# Recognition of a dTTP/UTP pyrophosphatase by a minibinder

The target is dTTP/UTP pyrophosphatase from Geobacter metallireducens: MPENSRIVLASASPRRLELLASAGIEFDVFASDIPEEPIPGEAPADFSVRLAKDKAVATAARSEGRWFIGADTIVVCDGEIMGKPADGADAVRMLKKLSGVPHEVITGYAIYDKARDGILCKAVVTKVFFKPLRDEEITAYVATGCPMDKAGAYAIQGGAACMVERIDGSYTNVVGLPLCEVVEDLRTMGAL

The starting binder has 93 residues: SLEDEVREVLAELQRESPGGRIILPLSPDESDEELAETVRDWIEAVEAAGRRLSMRVVVFVPSEDQARRLEERFGESASIASDLEDFRAALRR

Predicted structure:
């Protein structure tokens, strides 16, 4: 019998909260701020995994629970890591760059077992294909404010769904948490 | 420290309560406006994410006046505690 089996989601993302809950998993949410600056020369997948790991570990240091799930999602297009836009003009720039070309959505995730001080880290990559975007569509979408807390200035759920022609990979990864992989890893590690 | 006290309370309750909490230990050094913005953002995040999610926002701020003002504004959407005994009680609900 597990003395402490509590799972903690170390993220403030409503999309990740909803995804994890949809798998029927009980968990607490407790997020810690961490620096989100890239290291010069760091590969995009390594960057996302590092942030996911740092979130899980920082949260574990400040709370109680056994299994800590960190995640970080980035958009990579033509060699640029696209984080959250700095302002509306940056959101427009990002969406213009994504218009009509494929890009990658990379989610790094970490599952930290505080009881054993062990950590599993993975990156999941999904290729996303945008239709060519009209300037009016970009301007209208940015005006909603929805882009501002999202990597690459978009979320596949909601208003930007009509911008995505297709994906090659995991839908939940593009939303923000590769649920199939995370749930399987939780099960394999003994959290489920 | 505040974080240490919160962690100790969570350790006491780890086997007594199921998950489903969003736990916010907030600093009394922040302004009322900053505290309210944080609490509102989390309440809105829960509402946006879950139509049927059974998650509760639990706030701890060690200032009786600030907690009372947060309770007046957010008390129907969050549990607000200013001391560890109230915090334990909020976590057990």
């Amino acid at each position: 019998m597990p003395e402490n089996s509590r799972i903690v989601l170390a993220s403030a993302s409503p999309r990740r909260l909803e995804l994890l809950a949809s798998a029927g998993i009980e968990f607490d949410v407790f997020a810690s701020d961490i620096p989100e600056e890239p290291i010069p020369g760091e590969a995009p997948a390594d960057f996302s995994v590092r942030l996911a790991k740092d979130k899980a570990v920082a949260t574990a240091a400040r709370s109680e629970g056994r299994w800590f799930i960190g995640a970080d999602t980035i958009v990579v297009c033509d060699g640029e890591i696209m984080g959250k836009p700095a302002d509306g003009a940056d959101a427009v720039r990002m969406l213009k760059k994504l218009s009509g070309v494929p890009h990658e959505v990379i989610t790094g995730y970490a599952i930290y077992d505080k009881a054993r001080d062990g950590i599993l880290c993975k990156a999941v990559v999904t290729k996303v294909f945008f239709k060519p975007l009209r300037d009016e569509e970009i301007t209208a979408y940015v005006a909603t404010g929805c882009p501002m807390d999202k990597a690459g200035a978009y979320a596949i759920q909601g208003g930007a769904a009509c911008m995505v022609e297709r994906i090659d990979g995991s839908y939940t990864n593009v939303v923000g948490l590769p649920l199939c992989e995370v749930v399987e890893d939780l099960r394999t590690m003994g959290a489920l | 420290s505040l974080e240490d006290e919160v962690r100790e309370v969570l350790a006491e309750l780890q086997r007594e309560s199921p998950g489903g909490r969003i736990i916010l230990p907030l600093s009394p050094d922040e302004s009322d406006e900053e505290l309210a913005e944080t609490v509102r953002d989390w309440i809105e995040a829960v509402e946006a994410a879950g139509r049927r999610l059974s998650m509760r926002v639990v706030v701890f701020v060690p200032s009786e006046d600030q907690a009372r003002r947060l309770e007046e504004r957010f008390g129907e959407s969050a549990s607000i505690a200013s001391d560890l005994e109230d915090f334990r009680a909020a976590l057990r609900r």

The site centres on a target strand containing Asp28, Val29 and Phe30. Around it lie a helix bearing Pro14, Leu17, Glu18 and Ala21, a loop from Ile25 to Phe27, and a polar stretch from Arg62 to Gly65. Nothing here has been assayed: all structures and effects on binding are computed predictions.

Each design is built from and compared with the best so far, called the reference. Initially this is the starting binder, which has no reliable placement on the target.

## Arg21Tyr

In the Arg21Tyr variant, the predicted bond with the target is as poor as in the reference. An aromatic ring replaces a positive charge on the binder's first strand, but neither version settles into a credible complex.

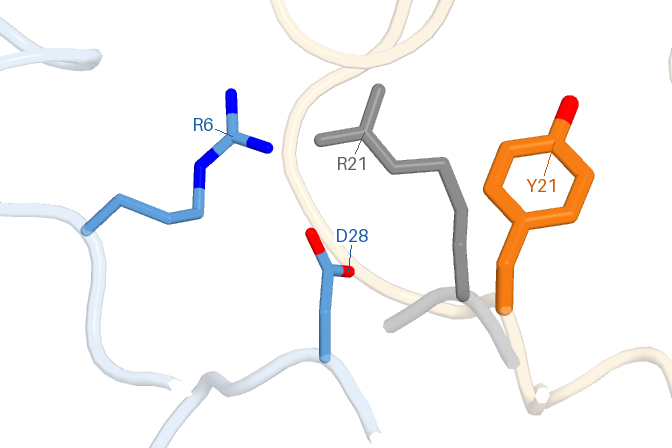
Arg21Tyr, with the old side chain gray, the new one orange, and target Arg6 and Asp28 blue. Each close-up shows one of several predicted models, with close polar atoms joined by dashes; a bond that most other predictions lack is treated as absent in the text.

## Gly20Met/Ile23Val

Modelling places Gly20Met/Ile23Val as low as the reference. Adding a side chain just before the first strand and shortening one within it leaves the binder's position unresolved.

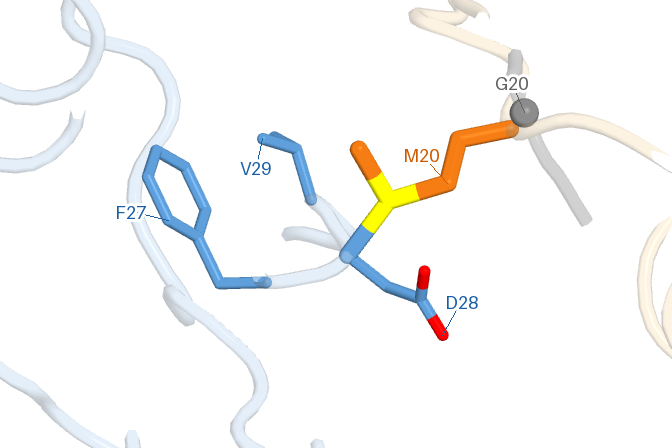
Gly20Met with target Phe27, Asp28 and Val29, the old binder overlaid on the new pose.

## Arg21Tyr/Pro25Trp

The Arg21Tyr/Pro25Trp variant is expected to associate as poorly as the reference. Two aromatic rings give the strand more surface to bury, yet no dependable interface emerges.

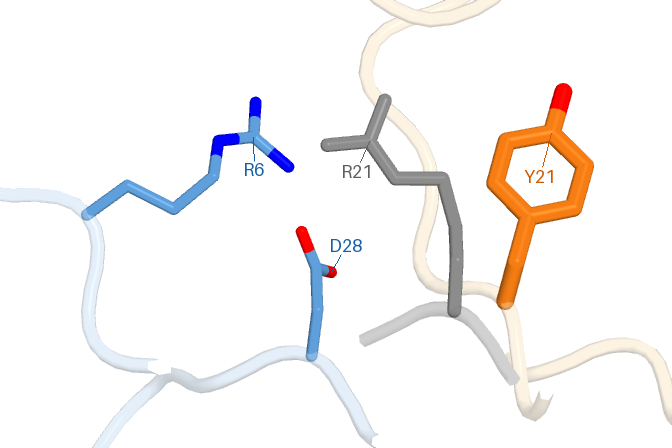
Arg21Tyr with target Arg6 and Asp28.

## Gly20Thr

Gly20Thr leaves predicted binding equally poor. Threonine usually restricts a loop more than glycine does, but the docking remains uncertain, and the starting binder stays the reference.

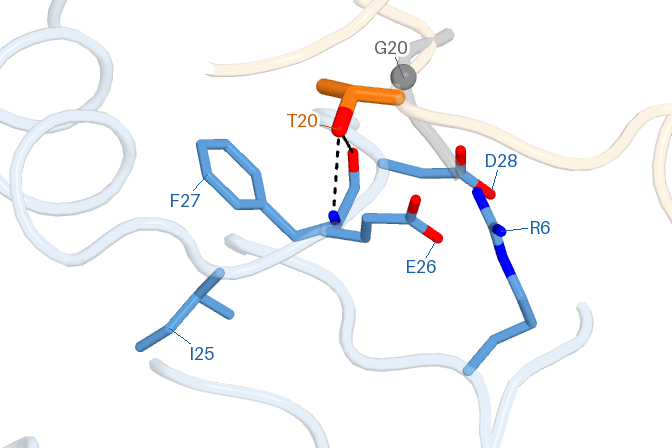
Gly20Thr with target Arg6 and Ile25 through Asp28.

## Ile22Val/Leu53Met

In the Ile22Val/Leu53Met variant, the modelled bond is far stronger than in the reference. The binder now has a defined position, with Val22 of its strand against target Val29 and Met53, in a loop, against target Ile25 and Glu26. The smaller valine may let the strands approach, while flexible methionine may adapt to the target loop, but their contributions cannot be separated. Both are carried forward.

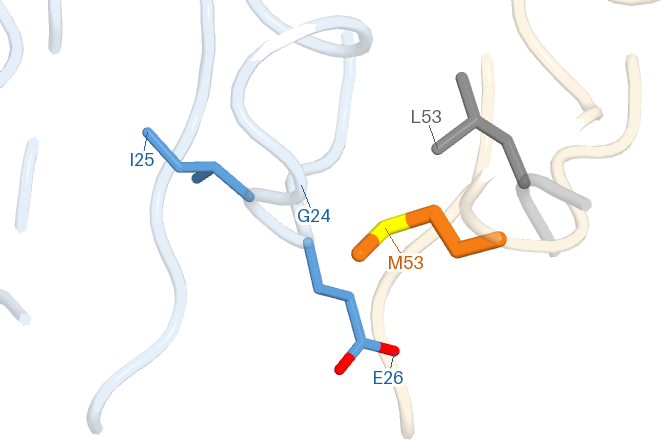
Leu53Met with target Gly24, Ile25 and Glu26, the old binder overlaid on the new pose.

## Glu16Asp

Computation places Glu16Asp above the reference. Neither acid at this position in the binder's first helix holds a steady contact with the target. Elsewhere, binder Arg7 comes close to target Arg62, an ordinarily repulsive pairing, so the contacts do not explain the gain. Asp16 is retained.

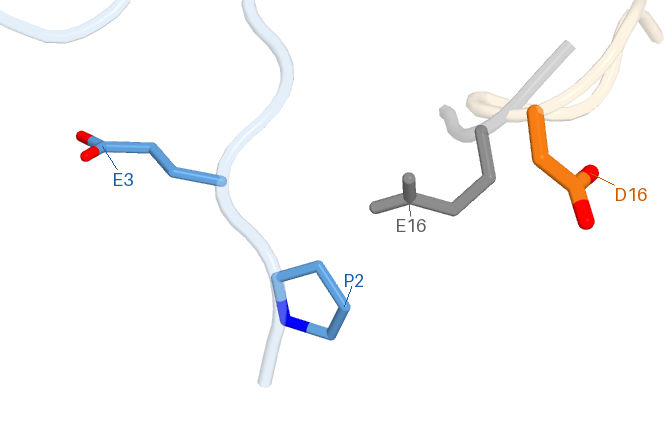
Glu16Asp with target Pro2 and Glu3.

## Arg52Thr

The Arg52Thr variant is predicted to associate about as readily as the reference. In this binder loop, arginine rests on target Ser22 and hydrogen-bonds to its backbone, whereas threonine bonds to the backbone of target Ala21. One bond plausibly compensates for the other, although contacts also change at binder Leu10, Gln14 and Gly20. Arg52 stays.

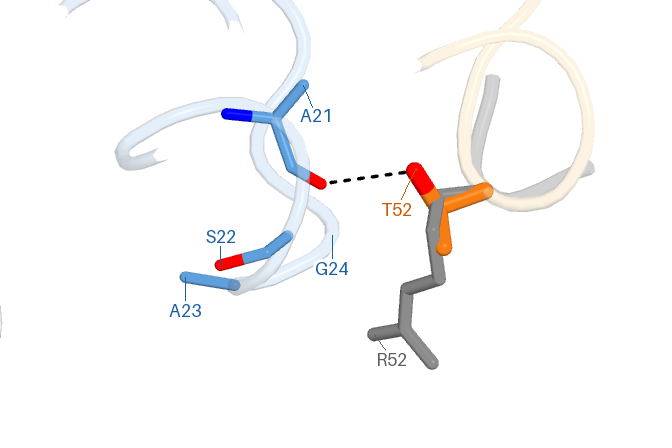
Arg52Thr with target Ala21 through Gly24.

## Ala49Phe

Ala49Phe greatly weakens predicted binding. Alanine, in the binder's second helix, only grazes target Leu17 and Ala21, while phenylalanine presses on target Glu18. The effects reach the first helix: binder Glu3 loses its salt bridge to target Arg62, and binder Arg7 turns to target Glu64. The ring may be too bulky to fit without disturbing the wider interface, and it is not kept.

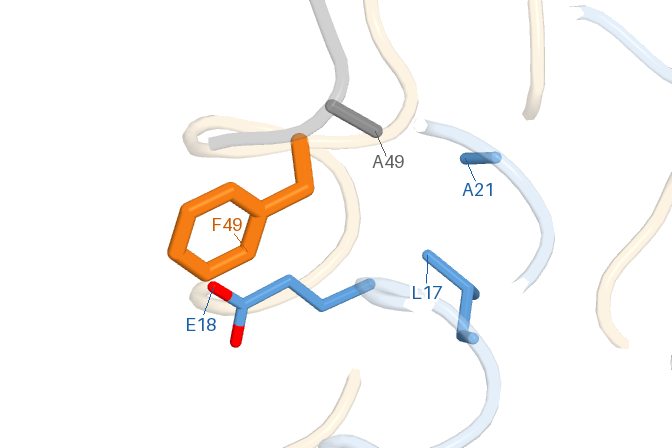
Ala49Phe with target Leu17, Glu18 and Ala21.

## Arg7Asp/Leu10Val

With Arg7Asp/Leu10Val, the computed bond is stronger than in the reference. In the first helix, Asp7 forms a salt bridge with target Arg62, where Arg7 presents a like charge. Val10 keeps leucine's contact with target Phe30 but releases Ser63, and binder Gln14 gains hydrogen bonds to target Ser63 and Asp28. Charge complementarity is a likely contributor, though the smaller valine may also help. Both substitutions enter the reference.

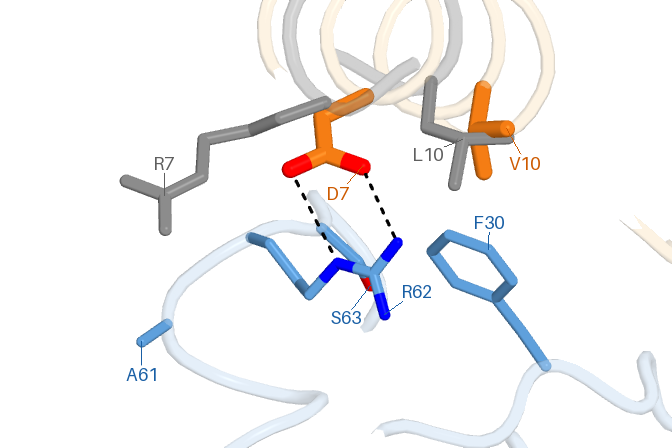
Arg7Asp/Leu10Val with target Phe30, Ala61, Arg62 and Ser63.

## Val10Leu/Trp42Phe

Modelling puts Val10Leu/Trp42Phe below the reference. Leu10 regains target Ser63, while binder Gln14 loses target Arg6. In the second helix, Phe42 covers target Ala12, Ser13, Pro14 and Leu17 as tryptophan does, but fails to reach Val29. The larger indole may be valuable for spanning the target's helix and strand, although leucine could equally account for the loss. Neither substitution is kept.

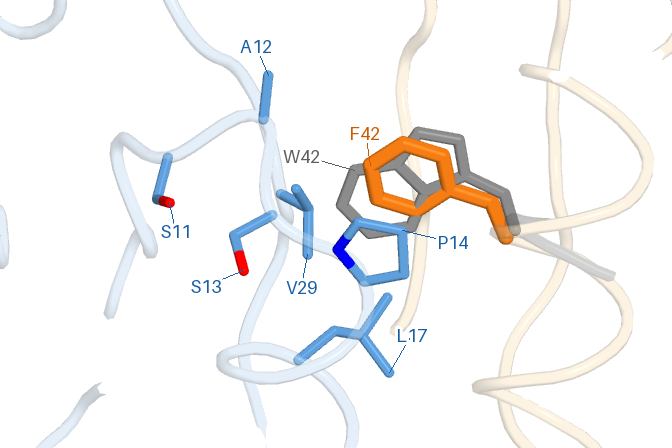
Trp42Phe with target Ser11 through Pro14, Leu17 and Val29.

## Leu13Ala

The Leu13Ala variant is expected to associate more readily than the reference. Leucine, in the first helix, just brushes target Arg6, and alanine has no lasting target contact. Target Asp28, however, exchanges its hydrogen bond with binder Gln14 for a salt bridge with binder Arg21 and packing with Arg21 and Ile23. The benefit therefore seems indirect, perhaps through better seating of the strand. Ala13 is carried forward.

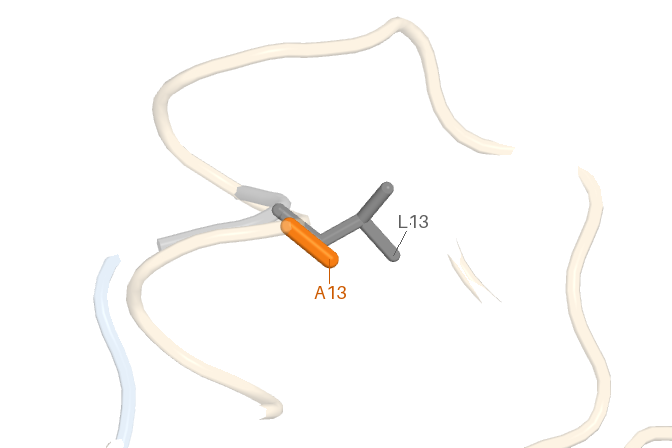
Leu13Ala, with no target residue near enough to draw.

## Val22Trp

Val22Trp sharply weakens predicted binding. Valine lies against target Val29, whereas tryptophan meets target Leu17, and the whole binder shifts. Binder Ala11 and Gln14 leave target Glu64 for Phe30 and Val29, respectively. The space beside the strand appears too small for an indole, and Val22 stays.

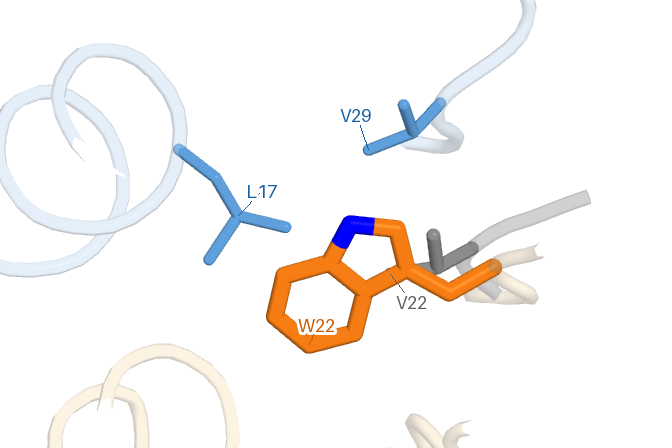
Val22Trp with target Leu17 and Val29.

## Arg15Glu

In the Arg15Glu variant, the modelled bond is about as strong as in the reference. The first helix loses a salt bridge to target Glu64 and instead sets a negative charge near target Glu3 and Glu64. New hydrogen bonds from binder Gln14 and Ser17 to target Asp28 and Arg6 may compensate, or the bridge may simply contribute little. The reference is unchanged.

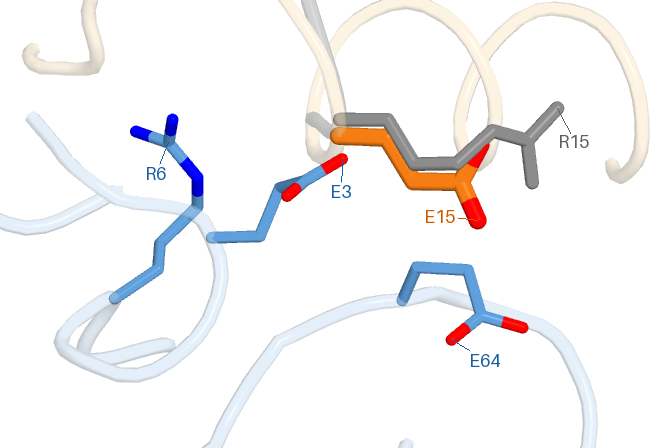
Arg15Glu with target Glu3, Arg6 and Glu64.

## Arg15His/Met55Ile

Computation places Arg15His/Met55Ile roughly level with the reference. His15 touches target Glu3 and forgoes the bridge to Glu64, again suggesting that this ion pair is dispensable. In the binder loop, Ile55 preserves methionine's contact with target Leu17 but not with Phe27. Binder Gln14 and Ser17 again gain hydrogen bonds that may offset the losses. Neither substitution is adopted.

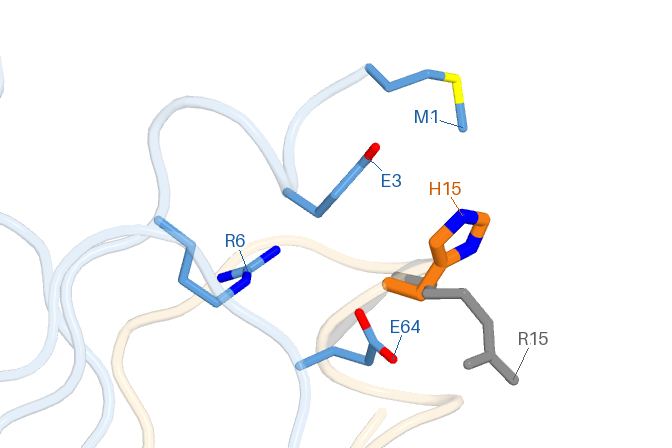
Arg15His with target Met1, Glu3, Arg6 and Glu64.

## Arg21Ile/Met55Gln

The Arg21Ile/Met55Gln variant is predicted to associate slightly less readily than the reference. Ile21 loses arginine's salt bridge and packing with target Asp28, but its backbone still bonds to Asp28 and Val29. Polar Gln55 only skims target Leu17 and Phe27, on which methionine rests. Either change could cause the decline, and the surviving backbone bonds may explain why it is small. Both are set aside.

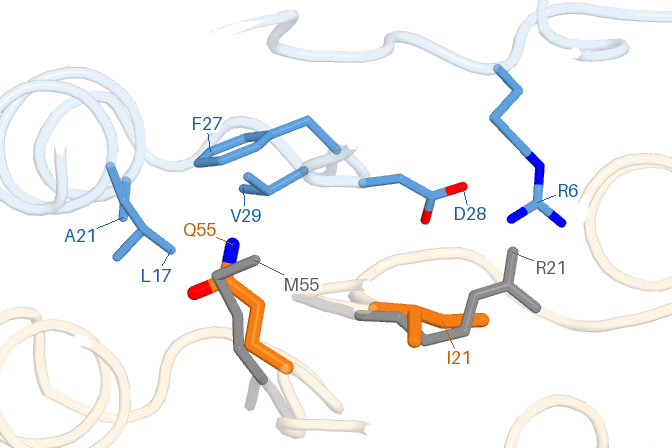
Arg21Ile/Met55Gln with target Arg6, Leu17, Ala21 and Phe27 through Val29.

## Gly20Val

Gly20Val has little effect on predicted binding. Glycine's backbone hydrogen-bonds to target Phe27 and Asp28, and valine replaces these bonds with packing against Phe27. Binder Gln14 gains hydrogen bonds while binder Arg15 loses target Glu64. The exchanges apparently balance, and Gly20 stays.

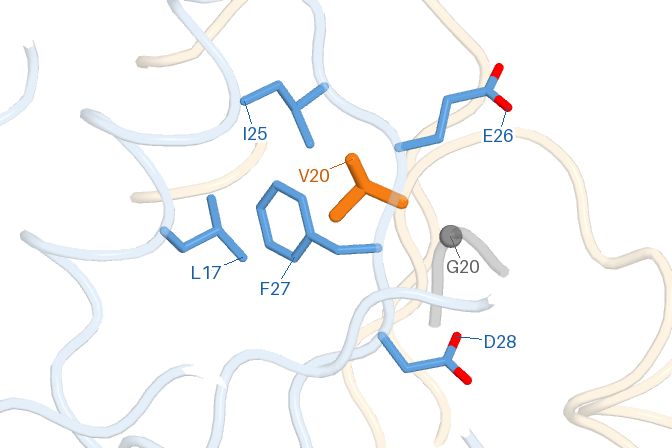
Gly20Val with target Leu17 and Ile25 through Asp28.

## Asp7Trp/Ala45Tyr

With Asp7Trp/Ala45Tyr, the computed bond is far weaker than in the reference. Trp7 spreads over target Phe30, Ser32 and Arg62 but cannot keep aspartate's salt bridge, although binder Glu3 and Asp4 now pair with Arg62. In the second helix, Tyr45 adds target Arg15 to alanine's contacts with Pro14 and Glu18, while binder Ala48 parts from target Glu18. Crowding by either ring is a plausible cause. Neither is retained.

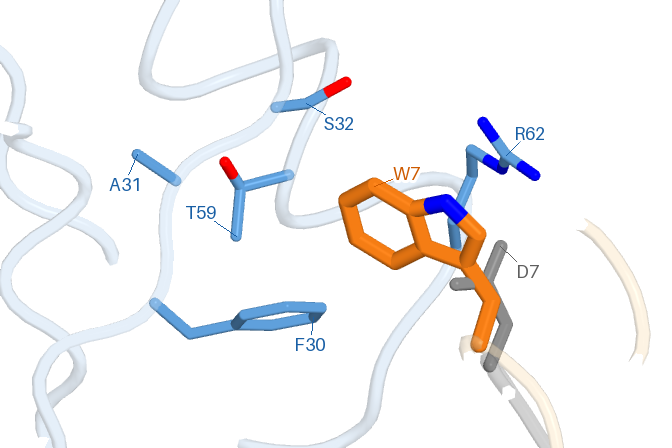
Asp7Trp with target Phe30, Ala31, Ser32, Thr59 and Arg62.

## Met53Gln

Modelling sets Met53Gln about level with the reference. Methionine lies across target Ala21, Ile25 and Glu26, whereas glutamine finds no stable partner. Binder Arg51 takes up contact with target Ala21, including a hydrogen bond to its backbone, so methionine's packing appears replaceable. The reference keeps Met53.

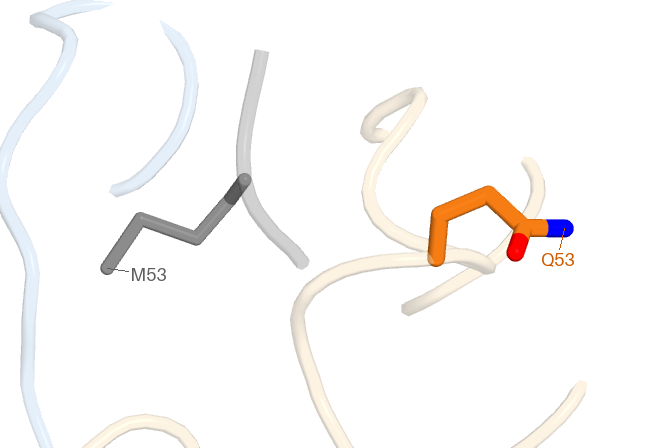
Met53Gln, the old binder overlaid on the new pose, with no target residue near enough to draw.

## Gly19Asn

The Gly19Asn variant is expected to associate about as readily as the reference. This loop glycine makes only glancing contact with target Glu26, Phe27 and Asp28. Asparagine sits against the latter two and hydrogen-bonds to the backbone of target Ile7. Packing lost at binder Arg15 and Met53 may cancel these gains, and Gly19 stays.

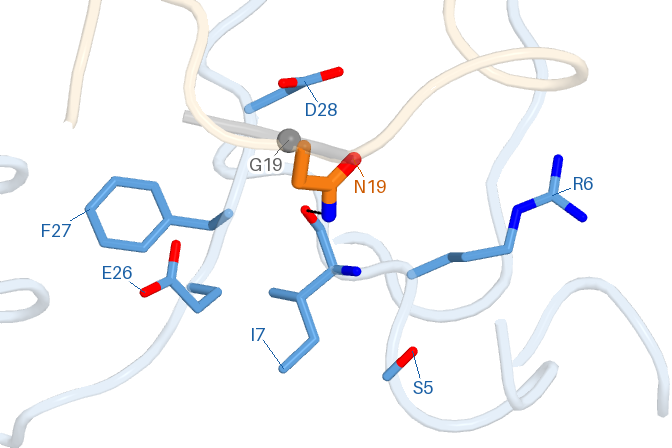
Gly19Asn with target Ser5 through Ile7 and Glu26 through Asp28.

## The resulting complex

The best design overall carries Arg7Asp/Leu10Val/Leu13Ala/Glu16Asp/Ile22Val/Leu53Met. Its predicted binding is far better than that of the starting binder, and its interface is modelled with confidence.

Its sequence is: SLEDEVDEVVAEAQRDSPGGRVILPLSPDESDEELAETVRDWIEAVEAAGRRMSMRVVVFVPSEDQARRLEERFGESASIASDLEDFRAALRR

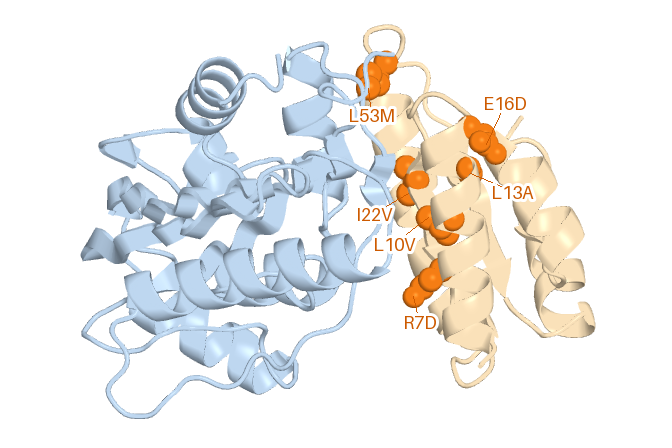
The whole final complex, with the target pale blue, the binder pale orange, and side chains that differ from the start as orange spheres.

## What the target asks of a binder

The predictions favor a binder strand that pairs with the target's own. Binder Arg21 and Ile23 form backbone hydrogen bonds with target Val29, and the compact Val22 between them rests on the same residue. Arginine at 21 also complements target Asp28, while binder Ile23 and Pro25 cover target Phe30.

On the first helix, the favored combination is aspartate at 7, opposite target Arg62, with valine at 10, against target Phe30. Alanine at 13 and aspartate at 16 each improve predicted binding without steady target contacts. On the second helix, the best design has a broad aromatic, Trp42, reaching from target Pro14 and Leu17 to Val29, and alanines at 45, 48 and 49 along the target helix. A nonpolar side chain at binder position 55 appears to suit target Leu17.

The chief thing to avoid is bulk where the two proteins already meet closely. The largest predicted losses accompany aromatic rings at 22, at 49, and at 7 and 45 together. Binder positions 15, 19, 20, 52 and 53 tolerate the substitutions tried once the interface is established, but the new contacts made there bring no predicted gain.